# Mutating a minibinder against alpha-ribazole kinase

The target is alpha-ribazole kinase from Bacillaceae, or possibly one domain of it.

Target sequence: MRDVSFVPLGEGRELVISSDNAAFIGEKEADEVNAPYEVVAEALFRVAYMENRAVGADPVSVILYDFSGGEGWRRISGAIEELGKKTGYHLPVTGSTESNFPLPQSAFAIAILGQVNSESKKVRKTPKTAKFAVIGEPLVGEEVRTKRESIAPLHLFDQLLQLDGVYEVLPVGSKGIAGETRGLLEDNNLLSDVSFHCDLDIEKSGGPATCFVVTYEEKEEARIRACCKGLFHPLYVS

Starting binder sequence: GEEEIYEVFALARKLLQELFEKVLANGGSLSDEQLAAFFADMKRRVKELAKKFGASDDEENEWIDFIHSLLQDQYDEMVNQ

This is the structural model for those sequences.
Amino acid sequence: MRDVSFVPLGEGRELVISSDNAAFIGEKEADEVNAPYEVVAEALFRVAYMENRAVGADPVSVILYDFSGGEGWRRISGAIEELGKKTGYHLPVTGSTESNFPLPQSAFAIAILGQVNSESKKVRKTPKTAKFAVIGEPLVGEEVRTKRESIAPLHLFDQLLQLDGVYEVLPVGSKGIAGETRGLLEDNNLLSDVSFHCDLDIEKSGGPATCFVVTYEEKEEARIRACCKGLFHPLYVS
Amino acid sequence: GEEEIYEVFALARKLLQELFEKVLANGGSLSDEQLAAFFADMKRRVKELAKKFGASDDEENEWIDFIHSLLQDQYDEMVNQ
Repeated sequence: MRDVSFVPLGEGRELVISSDNAAFIGEKEADEVNAPYEVVAEALFRVAYMENRAVGADPVSVILYDFSGGEGWRRISGAIEELGKKTGYHLPVTGSTESNFPLPQSAFAIAILGQVNSESKKVRKTPKTAKFAVIGEPLVGEEVRTKRESIAPLHLFDQLLQLDGVYEVLPVGSKGIAGETRGLLEDNNLLSDVSFHCDLDIEKSGGPATCFVVTYEEKEEARIRACCKGLFHPLYVS
Repeated sequence: GEEEIYEVFALARKLLQELFEKVLANGGSLSDEQLAAFFADMKRRVKELAKKFGASDDEENEWIDFIHSLLQDQYDEMVNQ
């Protein structure tokens, strides 16, 4: 099951709601992980954006909740706006900040609202004959900042989505490559009691979706490899 | 206005999709002449949009600069990927 909600809007259209949160990470002394607020914003936007796009939706709005005590709002909302512009979607940001209390640790939540035609949803489209690959690497913690060249770019994610021979894309979160892929197989009513082989750590968390699984038609592999170059990692299912 | 902003972004997304398709069809990059032609077409389409909304020269130039930067950044990432 995908990590989004579908809400009927009538006339064959659906609202798609994706979300993410981060707690105890930011610029406060008591945060468990110290990171610039812009880095937190990037991670939040990335996850919510990819989840929305992955099901074929077009994002239309962002909701942002800021619990940094007000000091982070301008920076985080500004980072989200700049990230939105780079996608080519107009994503007005609305939300709220908690400023009435001193907050010793940071917390943030994002939601992205998108629209999709019910018949255009990119879920349950993977046939038995599909090939699988991982684009990017699963990265967590400091790796997200120190190994940026191994993160799957959002533009590449969007590019693959528009290829006819690509069936589905699936962001990799805390379940890892193996867990996410098994869920995709189950959703497609495919044999899921299988082994996975990849030159990546298939059990490792994908953090803020630093990599994604793509399912595709065999004849398209050369084009996909050409797009992804060194980010392409075959995923063998047996 | 608000309607203008949505139309500018809609044009940007359409051009991003066209750029990706052209690059992929051309084996991963475009010649200098192909890229120049693509941006000339982008400018023509922005001018048409500006006429539609009665946009000022400054607004039109802002739209051209925005879309050009977006497309150039995406192209550079595709080639360097």

Every structure and outcome here is a computed prediction about the interface, not a laboratory measurement.

1. What happens when the binder's phenylalanine 20 and leucine 24 both change to isoleucine? The pair is expected to reduce affinity. In the starting design, these helix 1 residues both rest on the target's Cys227, and Phe20 also meets Gln159 and Leu163. Afterward, Ile20 lies against target Gln159 and Gln162, and Ile24 against Leu163 and Arg223, so neither reaches Cys227. The binder's Glu77 also loses its hydrogen bond to target His155. Isoleucine branches close to the backbone and may be the wrong shape here, though the two effects cannot be separated. The starting design remains the current lead.

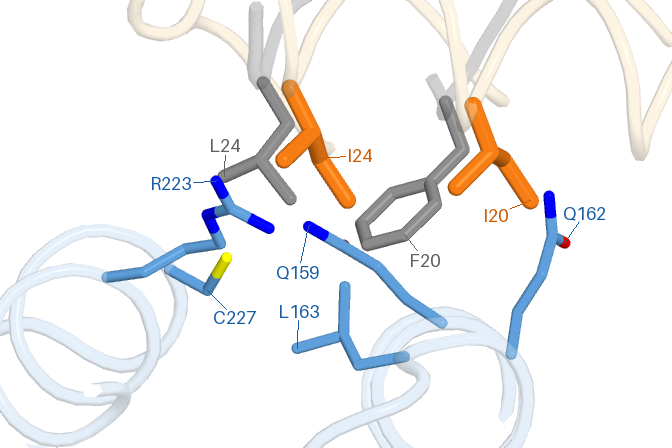
Phenylalanine 20 to isoleucine and leucine 24 to isoleucine, with old side chains in gray, new ones in orange, and target Gln159, Gln162, Leu163, Arg223 and Cys227 in blue. The close-ups each come from a single predicted structure, whose polar contacts are dashed; the text follows the consensus of the predictions, so the two can differ.

2. How does the binder respond to changing leucine 70 to phenylalanine and glutamate 77 to arginine, both in helix 3? A large reduction in affinity is expected. In the current lead, Leu70 leans on target Lys86 and Glu77 hydrogen-bonds to target His155. The variant cannot be placed on the target with confidence, so its contacts are unknown. The added bulk, the reversed charge or both could be responsible, and neither mutation is kept.

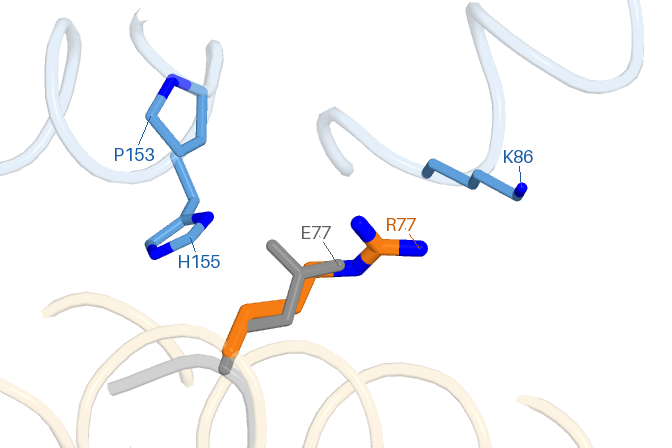
Glutamate 77 to arginine, with the variant laid onto the earlier design's pose near target Lys86, Pro153 and His155.

3. Does changing glutamine 81 to asparagine, at the binder's tail, make a difference? Expected affinity stays about the same. Gln81 only grazes the target around Pro153, Lys229 and Leu231, while Asn81 forms a backbone hydrogen bond to Lys229. A bond at a potentially mobile chain end may be worth little, and Gln81 stays.

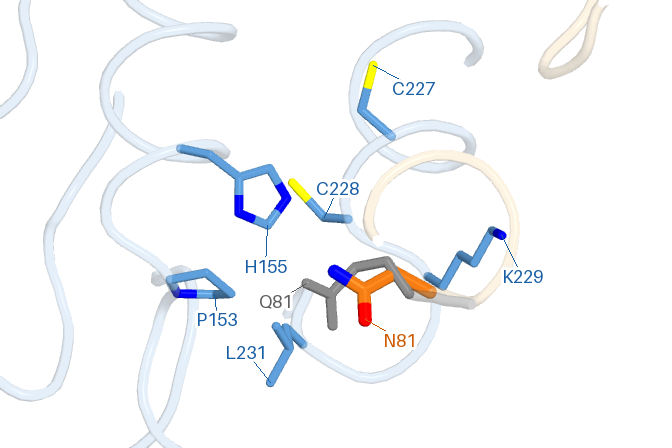
Glutamine 81 to asparagine, beside target Pro153, His155, Cys227, Cys228, Lys229 and Leu231.

4. What about phenylalanine 9 to threonine in the binder's helix 1? This mutation is expected to reduce affinity. The Phe9 ring spreads across target Lys85, Gly88, Tyr89 and His90, whereas Thr9 reaches only Tyr89. Binder Tyr6 also slips off target His90, although Leu70 picks up target Gly88. A broad ring probably covers this stretch in a way that a small polar side chain cannot, and Phe9 is retained.

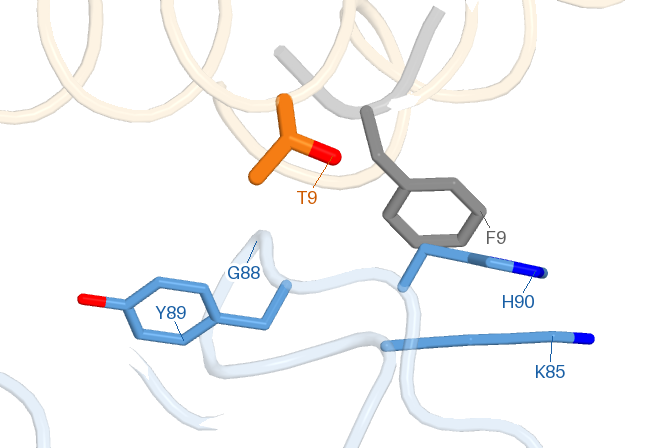
Phenylalanine 9 to threonine, with target Lys85, Gly88, Tyr89 and His90.

5. One turn earlier in that helix, what does tyrosine 6 to glutamine do? It is expected to reduce affinity sharply, and the current lead stands. Tyr6 sits against the target's His90, but the glutamine variant has no reliably predicted binding position. Aromatic rings pack well against histidine, so the flexible amide may remove an anchor at this end of the interface.

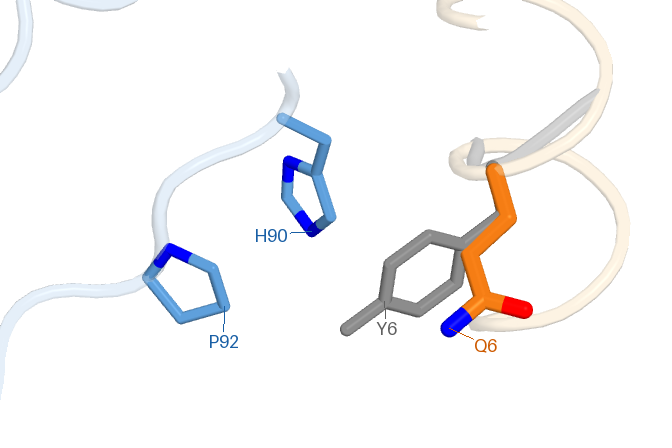
Tyrosine 6 to glutamine, overlaid on the earlier design's pose beside target His90 and Pro92.

6. Does it matter if the binder's leucine 16 changes to isoleucine? Yes, the swap is expected to enhance affinity. Leu16, in helix 1, only brushes target Thr87 and Gly88, and Ile16 has no consistent target contact. Elsewhere, binder Gln74 trades its packing on target His155 for a hydrogen bond to the backbone of Lys86, and binder Met78 loses its backbone bond to target Lys229. These contacts do not clearly explain the gain, which may come from how the helices settle. The Ile16 design becomes the current lead.

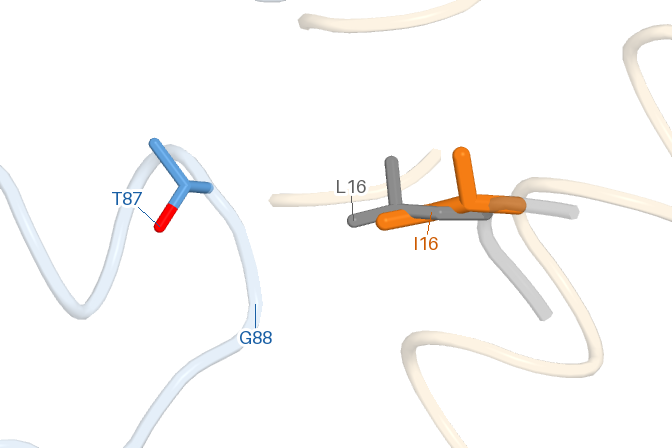
Leucine 16 to isoleucine, near target Thr87 and Gly88.

7. What follows from changing the binder's phenylalanine 20 to aspartate? Affinity is expected to fall, so the mutation is dropped. Asp20 keeps contact with target Gln159 but gives up Leu163 and Cys227. Binder Gln74 also returns to target His155, losing its bond to Lys86. A short, charged side chain seems poorly suited to the nonpolar surface that the ring covers.

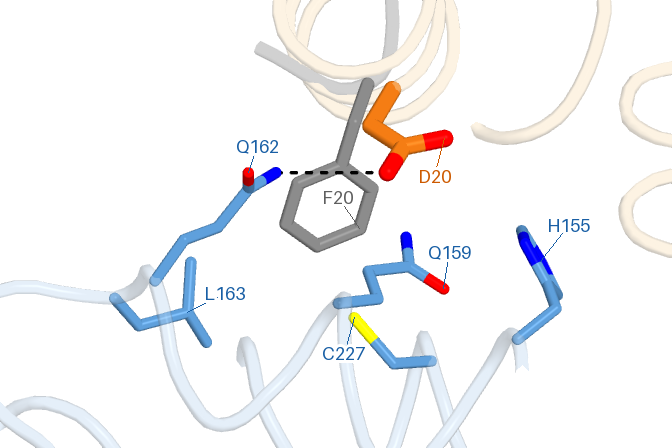
Phenylalanine 20 to aspartate, among target His155, Gln159, Gln162, Leu163 and Cys227.

8. And phenylalanine 20 to leucine? This too is expected to reduce affinity. Leu20 is hydrophobic, yet like aspartate it holds on to target Gln159 and misses Leu163 and Cys227. The bond from binder Gln74 to target Lys86 disappears again. The position apparently needs phenylalanine's reach and flat shape as well as its nonpolar character, and Phe20 stays.

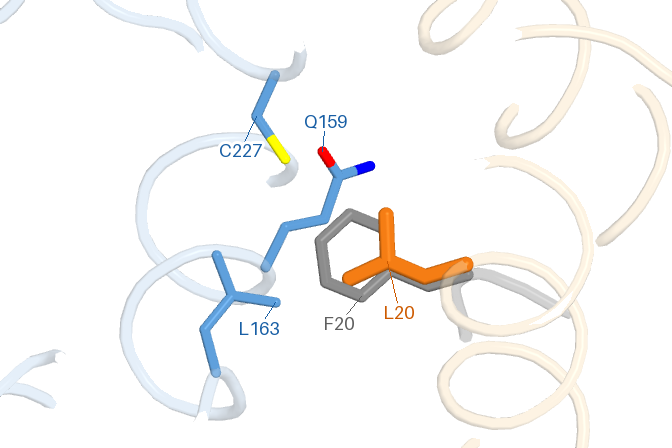
Phenylalanine 20 to leucine, with target Gln159, Leu163 and Cys227.

9. How does glutamine 17 to histidine fare in the binder's helix 1? The mutation is expected to enhance affinity. His17 preserves glutamine's packing against target Gln162 and adds a hydrogen bond to Gln159, perhaps because its rigid ring holds a polar nitrogen in a suitable place. Binder Glu21 also gains a salt bridge with target Arg223, and binder Gln81 settles against target Pro153. His17 joins Ile16 in the current lead.

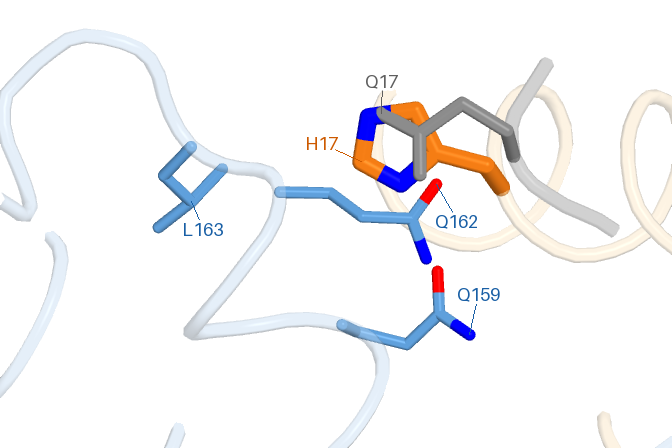
Glutamine 17 to histidine, beside target Gln159, Gln162 and Leu163.

10. What is the effect of shortening the binder's glutamate 77 to aspartate? The step is expected to leave affinity essentially unchanged. Asp77 still rests against target His155 but no longer hydrogen-bonds to it, and binder Leu24 loses touch with target Cys227. That hydrogen bond may be dispensable as long as an acidic side chain stays by the histidine. The current lead keeps Glu77.

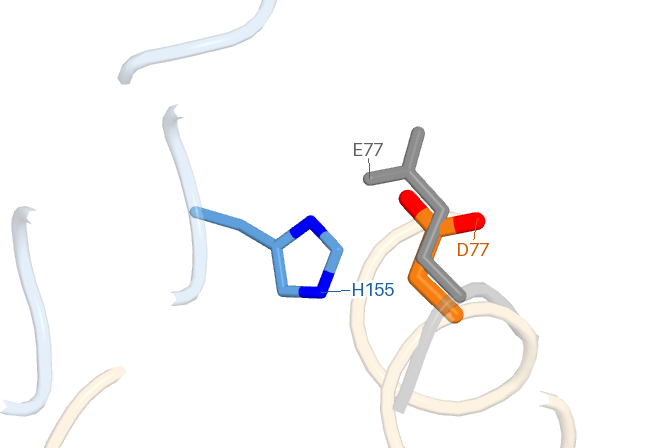
Glutamate 77 to aspartate, next to target His155.

11. What comes of pairing isoleucine 16 to methionine with glutamate 21 to leucine in the binder's helix 1? Together they are expected to enhance affinity. Ile16 skims target Gln159 at this stage, and Met16 lightly touches Lys86, Thr87 and Gln159. Leu21 gives up the salt bridge to target Arg223 and just reaches Leu163. Elsewhere, binder Leu24 gains target Ala226, while Gln74 leaves the target's Lys86 backbone to pack on His155 and hydrogen-bond to Gln159. Binder Gln81 loses its packing on target Pro153 and a backbone bond to Lys229. The benefit may come from reseating the interface, but neither mutation can be credited alone. Both are carried forward.

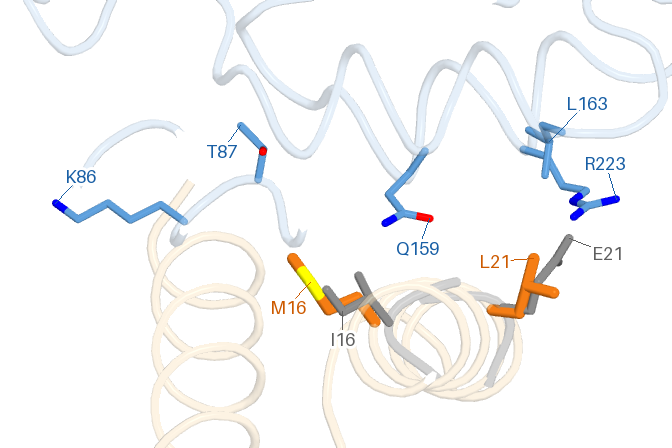
Isoleucine 16 to methionine and glutamate 21 to leucine, with target Lys86, Thr87, Gln159, Leu163 and Arg223.

12. What if the binder's phenylalanine 20 changes to tyrosine? Reduced affinity is expected, and the mutation is set aside. Tyr20 meets target Gln159 and Cys227 just as Phe20 now does, although binder Phe9 loses contact with target Lys85. The local contacts do not explain the drop. One possibility is that the added hydroxyl is costly to bury against a partly nonpolar surface.

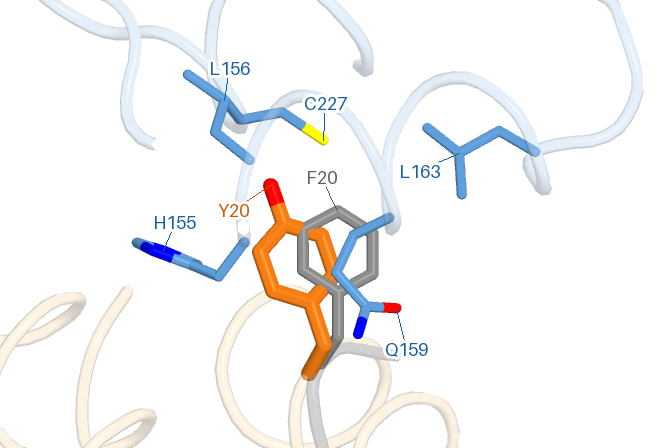
Phenylalanine 20 to tyrosine, among target His155, Leu156, Gln159, Leu163 and Cys227.

13. Does glutamine 81 to asparagine behave differently in the current lead? No, predicted affinity again holds about level. Binder Gln81 now lies against target Leu231, while the shorter Asn81 only flickers into contact with it and with Cys227, Cys228 and Lys229. Packing by the tail seems to contribute little, and the mutation is not adopted.

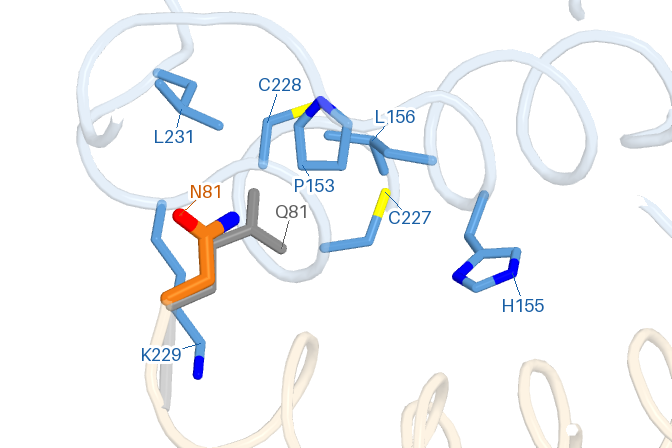
Glutamine 81 to asparagine, near target residues including Cys227, Cys228, Lys229 and Leu231.

14. What does the binder's glutamate 77 to arginine do on its own? It is expected to reduce affinity greatly. Glu77 fits against target Pro153 and His155 and hydrogen-bonds to the histidine, whereas no dependable arrangement emerges for the arginine variant. Since aspartate is tolerated, the positive charge or extra length is the likely problem. This mutation could also account for step 2, leaving the effect of Phe70 unknown. Glu77 remains.

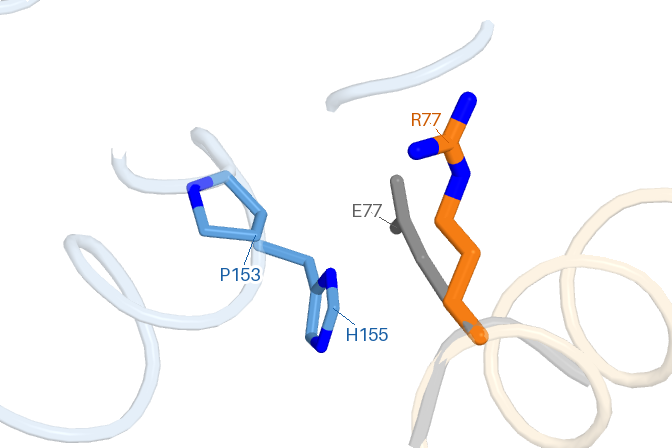
Glutamate 77 to arginine, superimposed on the earlier design's pose by target Pro153 and His155.

15. How does the binder take phenylalanine 9 to tyrosine together with glutamine 81 to asparagine? Little change in affinity is expected. Tyr9 covers target Lys85, Gly88, Tyr89 and His90 as Phe9 does, while Asn81 swaps packing on target Leu231 for glancing contacts in that area. Unlike position 20, position 9 appears to have room for a hydroxyl. Neither mutation is taken up.

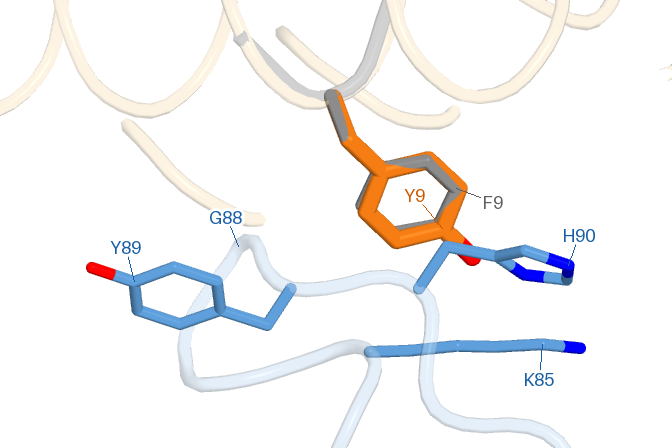
Phenylalanine 9 to tyrosine, with target Lys85, Gly88, Tyr89 and His90.

16. What if phenylalanine 9 to tyrosine comes instead with alanine 25 to aspartate, also in the binder's helix 1? Expected affinity is about where it was. Tyr9 keeps target Gly88, Tyr89 and His90 but misses Lys85. Ala25 has no regular partner on the target, and Asp25 forms a salt bridge with Arg223. The effects could cancel, or both could be negligible. The current lead is unchanged.

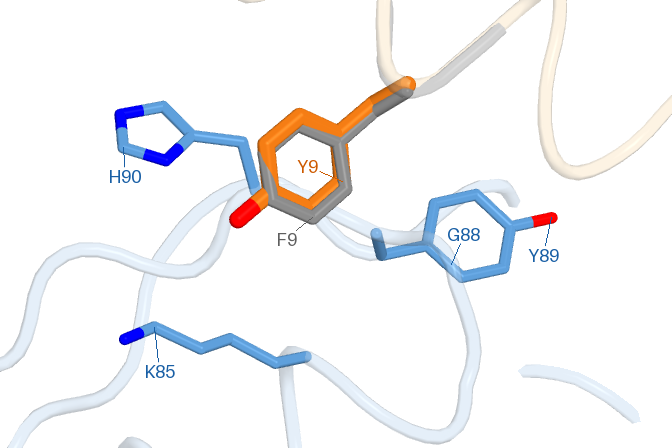
Phenylalanine 9 to tyrosine in this variant, beside target Lys85, Gly88, Tyr89 and His90.

17. And alanine 25 to aspartate alone? It is expected to make no real difference to affinity, so the binder keeps Ala25. Asp25 again pairs with target Arg223 where alanine makes no lasting contact, which argues against a hidden gain in the previous step. The attraction may only repay the cost of drawing the charges away from water.

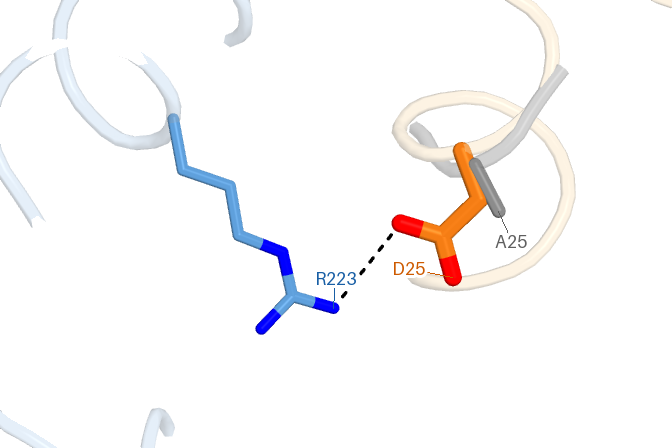
Alanine 25 to aspartate, next to target Arg223.

18. What results from changing arginine 13 to valine and phenylalanine 20 to glutamine in the binder's helix 1? The combination is expected to reduce affinity steeply. Arg13 lies along target Gly88 and Tyr89 and hydrogen-bonds to the Gly88 backbone, while Phe20 covers target Gln159 and Cys227. The variant's placement is too uncertain to read contacts from. Valine's side chain cannot make that bond and glutamine lacks the nonpolar ring, so either loss could matter. Both mutations are discarded.

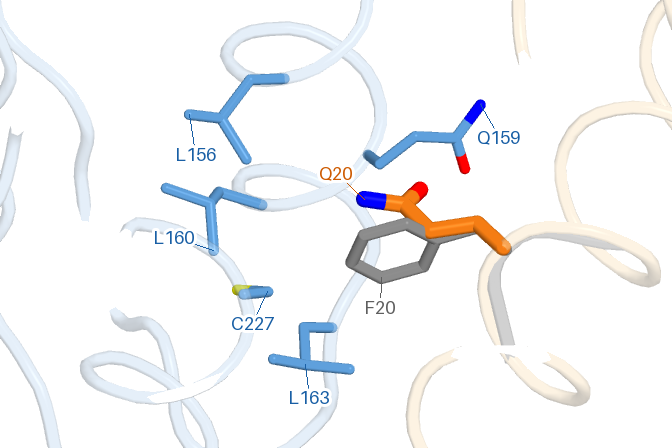
Phenylalanine 20 to glutamine, laid onto the earlier design's pose among target Leu156, Gln159, Leu160, Leu163 and Cys227.

The best design overall comes from step 11 and is predicted to bind far better than the start. Its net changes are leucine 16 to methionine, glutamine 17 to histidine and glutamate 21 to leucine.

Final binder sequence: GEEEIYEVFALARKLMHELFLKVLANGGSLSDEQLAAFFADMKRRVKELAKKFGASDDEENEWIDFIHSLLQDQYDEMVNQ

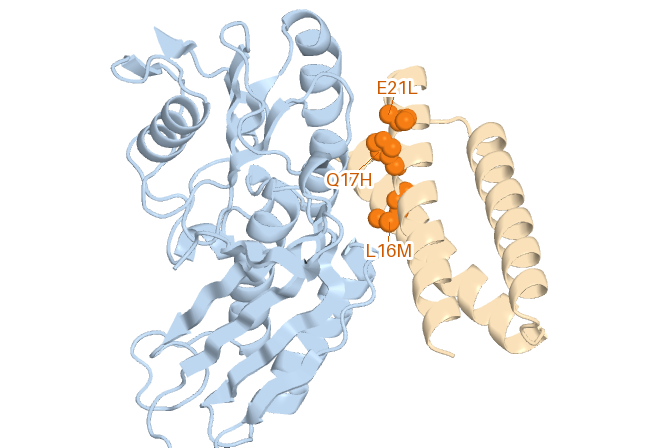
The final complex, with the target in pale blue, the binder in pale orange and the side chains that differ from the start as orange spheres.

So what does this target want from a binder? At its loop from Gly88 to His90, the predictions favor aromatic side chains: tyrosine at binder position 6, and phenylalanine or tyrosine at position 9. Binder Ile5 adds packing on His90, and Arg13 bonds to the loop's backbone, though neither is tested alone.

Around target Gln159 and Cys227, the predictions favor phenylalanine at binder position 20 over every alternative tried, with His17 supplying a hydrogen bond and Leu24 adding nonpolar packing. Binder Met16 and Leu21 are favored as a pair despite hardly meeting the target, so positions at the rim of the interface deserve attention too.

On helix 3, the modelled binder rests Phe66 and Leu70 on target Lys85 and Lys86, bonds Gln74 to target Gln159, and bonds the Met78 backbone to target Lys229. Binder position 77, facing target His155, does about equally well with either acidic side chain.

The predictions argue against arginine at binder position 77, against trading the rings at 6 and 9 for smaller polar groups, and against shrinking Phe20 or adding a hydroxyl to it. They give no clear reward for a shorter amide at the tail or for a new salt bridge to target Arg223.